Replacements in a minibinder against a Roseospira phage protein

The target is a phage protein from Roseospira, or possibly one domain of it.

Target sequence: MGWDDVADALAVTCRDHFGRPVTVQTLDPETGAIGAPYEIVAIFDRPAHPVDAGNSVAVSDSRPCLWLRLADCLVEPESGDRITIDGVPWTVAEKVEDGAGNARLYLHEG

Starting minibinder: SQAEDVLSKAADLIDLVIELKKKTGTKEIKEMKQKLKDRIENLEKEVKELAKENKDSEEALAMFLDGLDKTLNMKGPIYFVLRQPN

Modelled complex:
Amino acid sequence: MGWDDVADALAVTCRDHFGRPVTVQTLDPETGAIGAPYEIVAIFDRPAHPVDAGNSVAVSDSRPCLWLRLADCLVEPESGDRITIDGVPWTVAEKVEDGAGNARLYLHEG
Amino acid sequence: SQAEDVLSKAADLIDLVIELKKKTGTKEIKEMKQKLKDRIENLEKEVKELAKENKDSEEALAMFLDGLDKTLNMKGPIYFVLRQPN
């Protein structure tokens, strides 16, 4: 078992035990068309405080963030894509990949 | 080998994540989060010491650095688990 196997097993374990179902819809940036919804399991990190105390938004981990395995996605998410979590719509603002097949998506409500 | 020992210790983190889930909603959750954090920090220290000793091949060093990135830092999966509500 090599490092890649351990890292993926940890990612899968974290997903399975702490993830929740979310719905992904790809946005076509040229037409504005919203693709068919599909479900994945991902870890949602939402700050305990409302963003209206918001001074930390510019510098910190206070932004809502969704951690996921890219292999679970039919199409890798990009800025502008829609994510729905427990019926609440979010838009992907930024994607940061970890180089190991995972990504975190910073989200804007709406 | 030392590389295999580090890999085994990294795999033990899987068990700690599962145990942390079992402690969610209990008074022990904060202690379990601290235990997981301490184990990660100790593993990071061991990897850094192996890199300093330069006793392993370039391949083993690259493996340790890659494992560190995937497991411990750059907001990997365990980072987000530790931030979940109690």

All structures here are computed models, and every binding outcome is a prediction drawn from them rather than a measurement.

The first trial makes Val47→Ile + Arg83→Lys in the starting binder, and predicted binding is much weaker. No reliable pose emerges. Val47, in helix 2, has no stable target contact, but Arg83, in helix 3, forms a salt bridge with target Asp45 and a hydrogen bond to the backbone of target Asp61. Lysine keeps the charge but may not bridge both partners as a guanidinium group can. The start remains the incumbent.

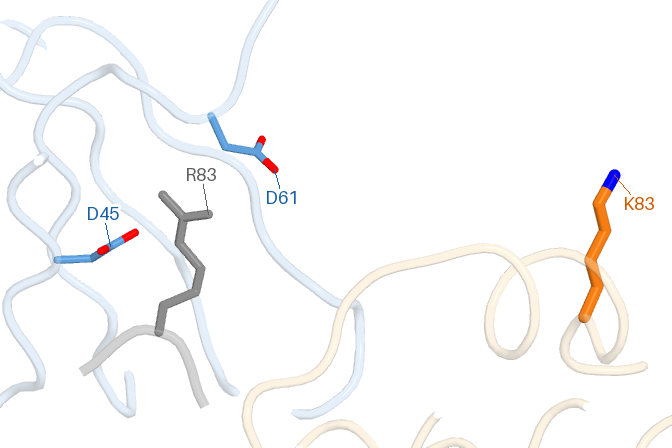
Arg83→Lys near target Asp45 and Asp61, with the old side chain gray, the new one orange and target residues blue. Here and below, any dashes link polar atoms that lie close in one sampled model; the discussion ignores those that don't recur across predictions.

Leu13→Val + Ile14→Val + Arg83→Tyr gives a large predicted loss, and the model cannot place the binder with confidence. In helix 1, Leu13 only grazes target Leu10, whereas Ile14 rests against target Ala9, Leu10 and Thr13. Shorter side chains could loosen this packing, while tyrosine gives up the charge that pairs with target Asp45.

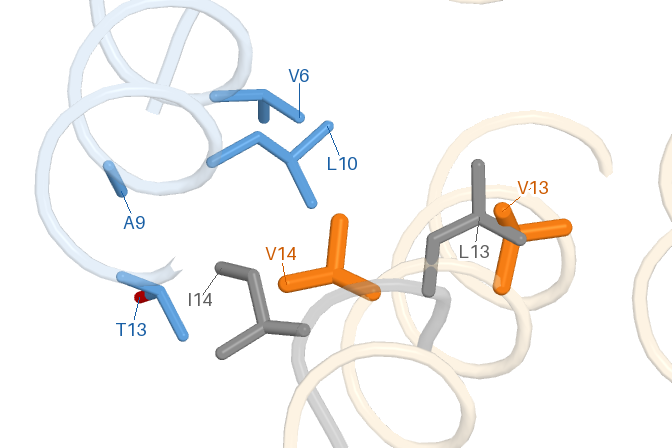
Ile14→Val and Leu13→Val beside target Val6, Ala9, Leu10 and Thr13.

Met63→Ile + Asn73→Asp, both in helix 3, is expected to help, and becomes the incumbent. Ile63 brushes target Trp3 just as methionine did. Asp73 comes lightly against target Asp98, where asparagine had no lasting contact, and binder Phe64 loses its packing with Trp3. These contacts do not explain the gain, and neither replacement can be credited alone.

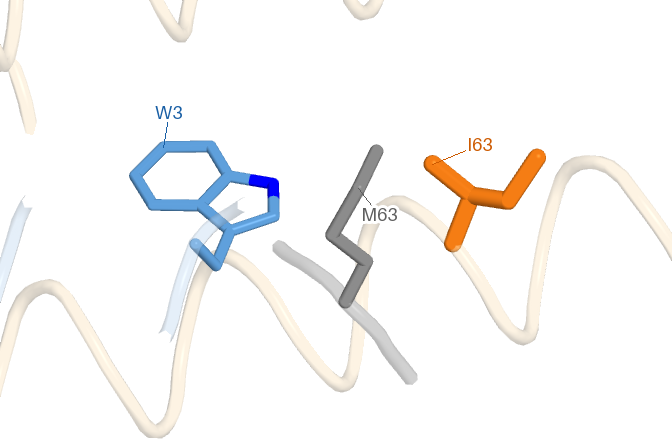
Met63→Ile next to target Trp3.

With Val17→Asn + Val47→Phe + Asp73→His, predicted binding falls sharply and the pose becomes uncertain. Binder Val17 lies against target Thr13, Cys14 and Phe18, a largely nonpolar patch that probably offers an amide little in return for shedding water. The other replacements put rings where there were only glancing contacts, with target Trp3 and Asp98. The incumbent stands.

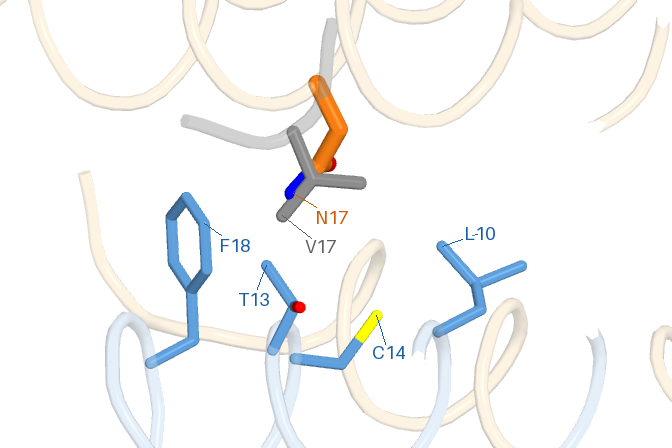
Val17→Asn among target Leu10, Thr13, Cys14 and Phe18.

Gly67→Tyr + Arg83→Lys is predicted to diminish binding greatly, leaving no dependable pose. Binder Gly67 just reaches target Trp3, and a tyrosine may not fit where helix 3 passes so close. Lysine again replaces the arginine that links target Asp45 and Asp61, so either change could be responsible.

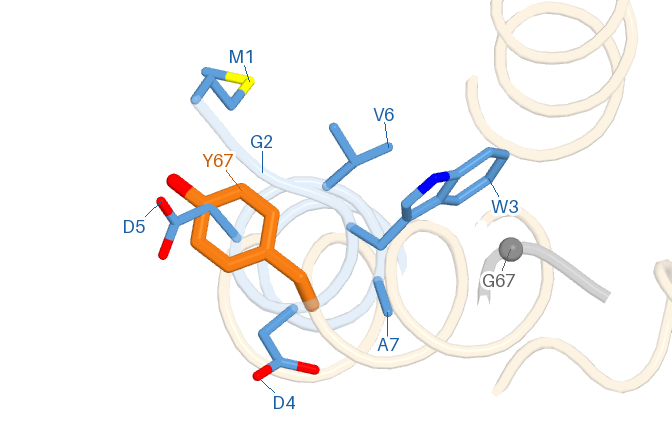
Gly67→Tyr by the target's N-terminal residues Met1 to Ala7.

For Lys21→His + Met74→Leu, predicted binding is far weaker, with no settled placement. Binder Lys21 lies along target His17 and Phe18 and hydrogen-bonds to the His17 backbone, which a shorter, stiffer histidine may not reach. Met74 has no persistent target contact in this incumbent, so the contacts say little about its part.

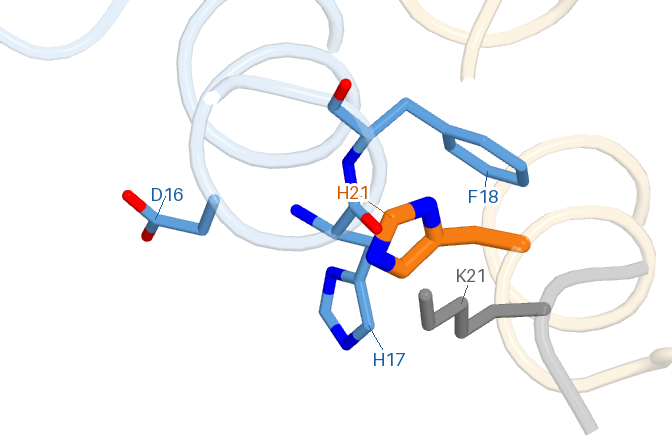
Lys21→His near target Asp16, His17 and Phe18.

Val17→Thr + Lys70→Leu is expected to hurt badly, and the modeled pose is unreliable. Threonine keeps valine's shape but brings a hydroxyl to the patch around target Cys14 and Phe18. Leucine cannot make the salt bridge from binder Lys70 to target Asp4. Both replacements plausibly mismatch the polarity of their surroundings.

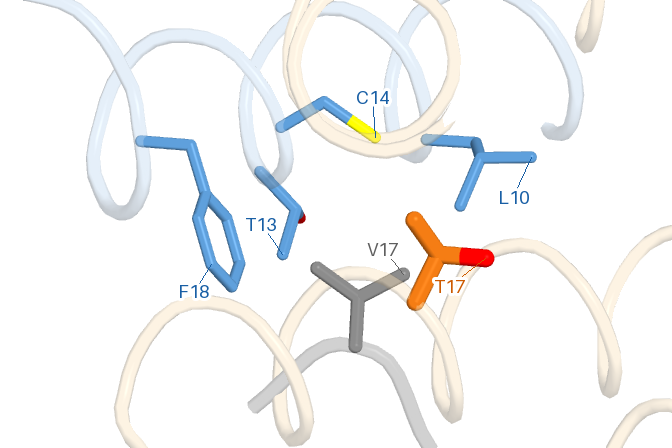
Val17→Thr with target Leu10, Thr13, Cys14 and Phe18.

A large predicted loss follows Gly67→Tyr + Ile78→Thr + Val81→Leu. The binder finds no convincing pose. Tyrosine may again crowd target Trp3, and threonine offers less nonpolar surface to target Leu10 than Ile78 does. Leucine preserves the hydrophobic character of Val81, which touches target Cys14 and Phe18, and its own effect cannot be separated here.

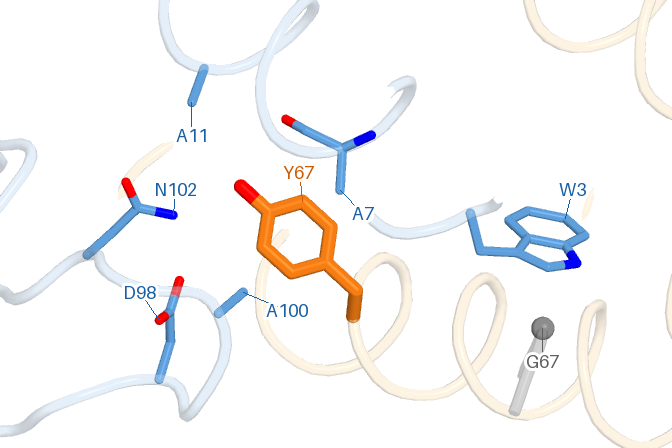
Gly67→Tyr with target Trp3, Ala7, Ala11, Asp98, Ala100 and Asn102.

Leu20→Glu + Asp66→Phe + Ile78→Arg makes predicted binding much weaker, with no trustworthy complex. Binder Leu20 and Ile78 cover target Phe18 and Leu10 respectively, and burying charges against those side chains is likely to be costly. Asp66 has no regular target partner at this stage.

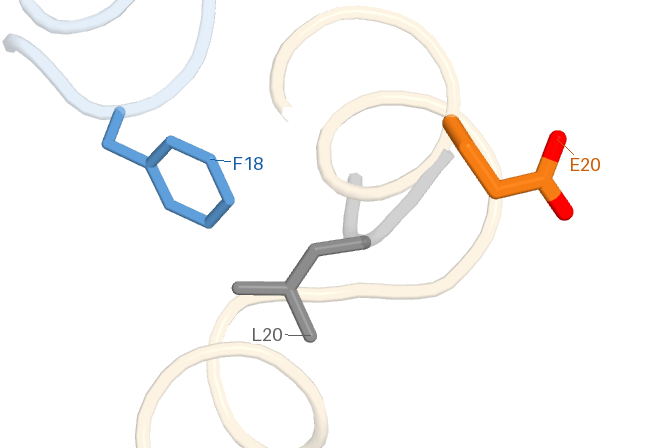
Leu20→Glu beside target Phe18.

Val17→Ile + Lys21→Arg + Val81→Ala is predicted to diminish binding severely, and the pose is left in doubt. The replacements look conservative, yet all three binder positions meet target Phe18. Isoleucine adds bulk, alanine removes it, and arginine changes the group that bonds to the backbone of target His17. The fit here may be too close to absorb them together. The incumbent is still the Ile63 and Asp73 design.

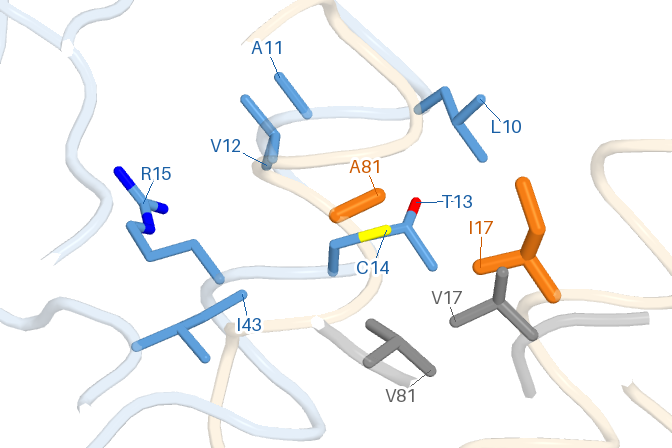
Val17→Ile and Val81→Ala near target residues Leu10 to Arg15 and Ile43.

Ile18→Lys + Pro77→Leu + Val81→Leu is predicted to boost binding, and all three replacements join the incumbent. Pro77 touched target Cys14 and Trp67, and Leu77 keeps these while adding target Leu10 and Ala11. It plausibly fills that hydrophobic site better, and it restores a backbone amide hydrogen to helix 3. Lys18 lies against target Thr13 and His17 as isoleucine did, while Leu81 retains target Phe18 but leaves Cys14.

Elsewhere, binder Asp73 settles against target Asp98 and Gly99, binder Leu13 parts from target Leu10, and binder Gln84 parts from target Phe18. Leu77 is a tempting explanation for the gain, but no variant isolates it. Leu81 also appeared in an earlier loss, so its companions evidently matter.

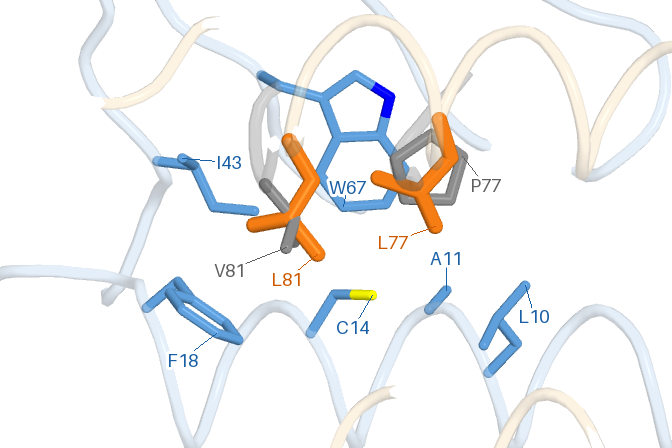
Pro77→Leu and Val81→Leu with target Leu10, Ala11, Cys14, Phe18, Ile43 and Trp67.

Against this incumbent, Leu7→Phe + Leu81→Trp is a large predicted loss, without a well-defined pose. Binder Leu7 nestles against target Gly2, Trp3 and Val6, and Leu81 against target Phe18. Both positions stay hydrophobic, so the likelier difficulty is the size and rigidity of the rings.

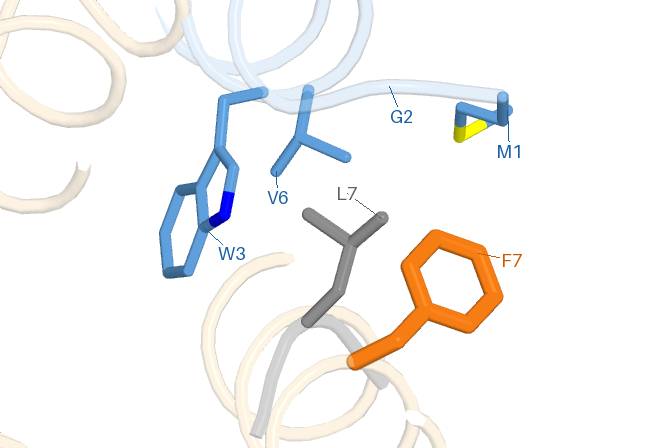
Leu7→Phe near target Met1, Gly2, Trp3 and Val6.

Predicted binding is far weaker with Ile14→Arg + Lys21→Tyr + Leu77→Phe, and no clear placement survives. Arginine brings charge to the binder's contact with target Ala9, Leu10 and Thr13. Tyrosine removes the amine that bonds to the backbone of target His17, and phenylalanine may overfill the space between target Leu10 and Trp67.

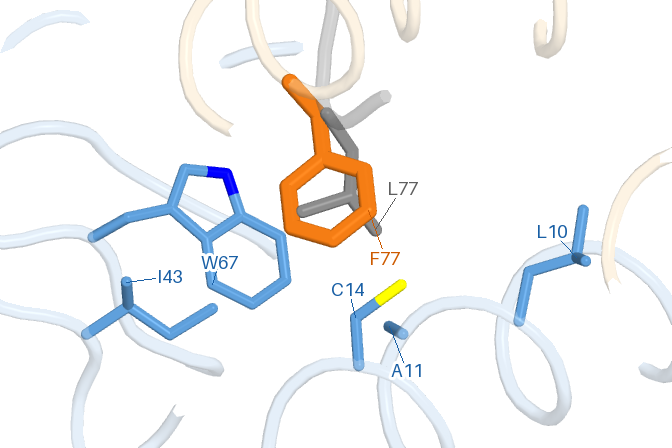
Leu77→Phe among target Leu10, Ala11, Cys14, Ile43 and Trp67.

Asp73→Asn + Arg83→Phe is expected to hurt greatly, and yields no credible pose. Binder Asp73 by now touches target Asp98, Gly99 and Ala100 and hydrogen-bonds to the Gly99 backbone. Asparagine should relieve the like-charge pairing with Asp98, but any benefit is hidden, perhaps because phenylalanine can make neither of Arg83's polar bonds.

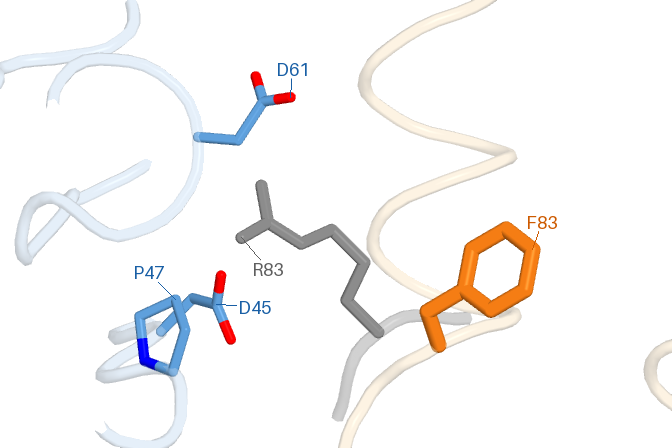
Arg83→Phe beside target Asp45, Pro47 and Asp61.

Leu7→Gln + Leu77→Phe + Arg83→Glu brings a steep predicted loss and an unresolved pose. Glutamine makes the binder's contact with target Trp3 and Val6 polar, and phenylalanine may again be too bulky beside target Trp67. Glutamate would face target Asp45 with like charge, probably turning attraction into repulsion.

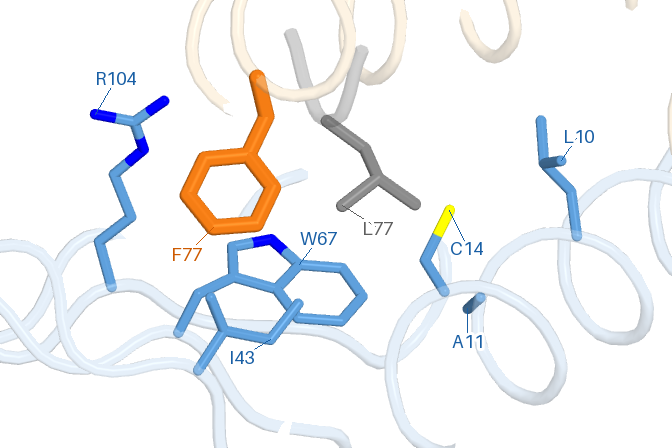
Leu77→Phe with target Leu10, Ala11, Cys14, Ile43, Trp67 and Arg104.

Under Leu20→Glu + Arg83→Gln, predicted binding is much weaker, and the binder has no assured position. Glutamate once more takes a hydrophobic partner away from target Phe18. Glutamine can donate hydrogen bonds, but it is shorter than arginine and cannot form the salt bridge with target Asp45.

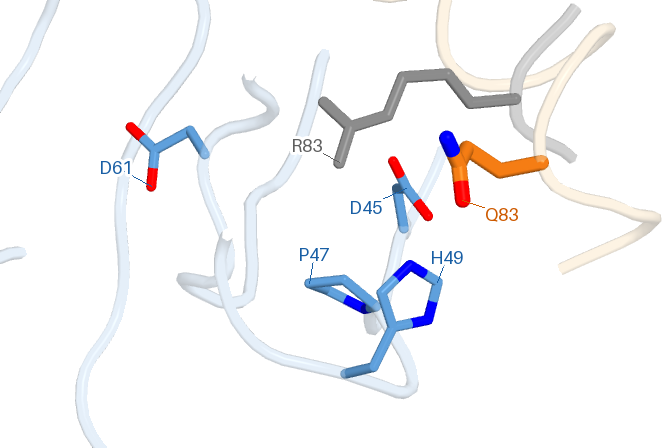
Arg83→Gln near target Asp45, Pro47, His49 and Asp61.

Leu7→Thr + Asp66→Gln + Phe80→Leu is predicted to diminish binding substantially. The pose moves, and none of the new side chains holds a target contact. Binder Phe80 had spanned target Ile43, Asp45, Cys65, Trp67 and Arg104, while Leu7 sat against target Trp3. Binder Ala10, Ala11 and Lys70 also lose their packing with target Trp3, Val6 and Asp4 respectively. Shrinking both anchors probably outweighs any relief from removing Asp66's charge near target Asp4.

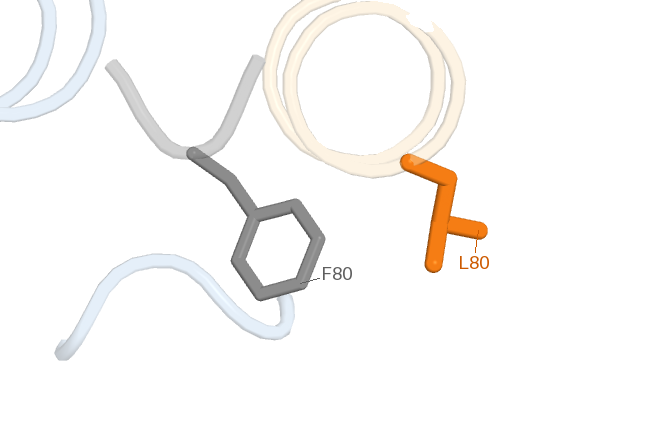
Phe80→Leu with the old binder laid onto the new pose, and no target residue close enough to be drawn.

Lys70→Tyr + Leu77→Phe + Arg83→Asn is expected to hurt considerably, with no firm pose. Binder Lys70 runs along target Trp3, Asp4 and Ala7 and pairs with Asp4's charge. This variant forfeits that salt bridge and the one to target Asp45, while again enlarging position 77. The incumbent holds.

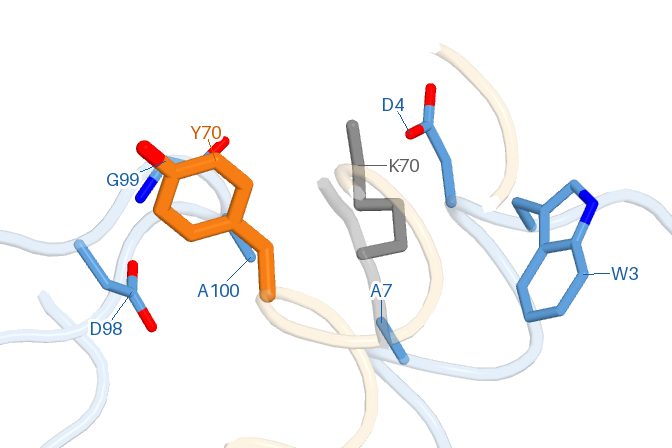
Lys70→Tyr near target Trp3, Asp4, Ala7, Asp98, Gly99 and Ala100.

The best design overall carries Ile18→Lys + Met63→Ile + Asn73→Asp + Pro77→Leu + Val81→Leu. Its predicted binding is much stronger than that of the start, and its interface is modeled with confidence.

Final minibinder: SQAEDVLSKAADLIDLVKELKKKTGTKEIKEMKQKLKDRIENLEKEVKELAKENKDSEEALAIFLDGLDKTLDMKGLIYFLLRQPN

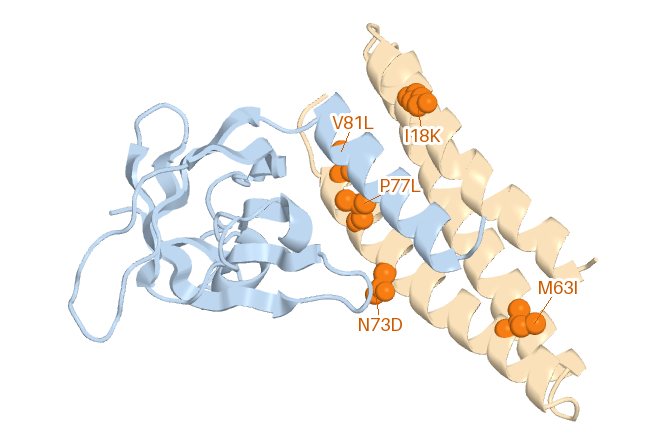
The final complex, with the target pale blue, the binder pale orange and side chains that differ from the start as orange spheres.

The predictions favor a binder that covers the target's hydrophobic face, from Trp3 to Phe18, with closely fitted aliphatic side chains. Binder helix 1 supplies Leu7 against target Trp3 and Val6, Ile14 against target Leu10, and Val17 and Leu20 against target Phe18. Helix 3 adds Met74, Leu77, Ile78 and Leu81 along the same face, with aromatic Phe80 resting on the target's strands around Ile43 and Trp67.

Around this core, the models favor long basic side chains on the binder: Arg83 for target Asp45 and the Asp61 backbone, Lys70 for target Asp4, and Lys21 for the target His17 backbone. Binder Asp73 is accommodated at the target's Gly99 loop despite the neighboring Asp98.

The predictions argue against polar or charged groups at binder positions 7, 14, 17, 20 and 78, aromatic rings at 7, 67, 77 and 81, a smaller residue at 80, and any of the tested substitutes for Arg83, even lysine. Since every trial combines replacements, each of these preferences remains an inference.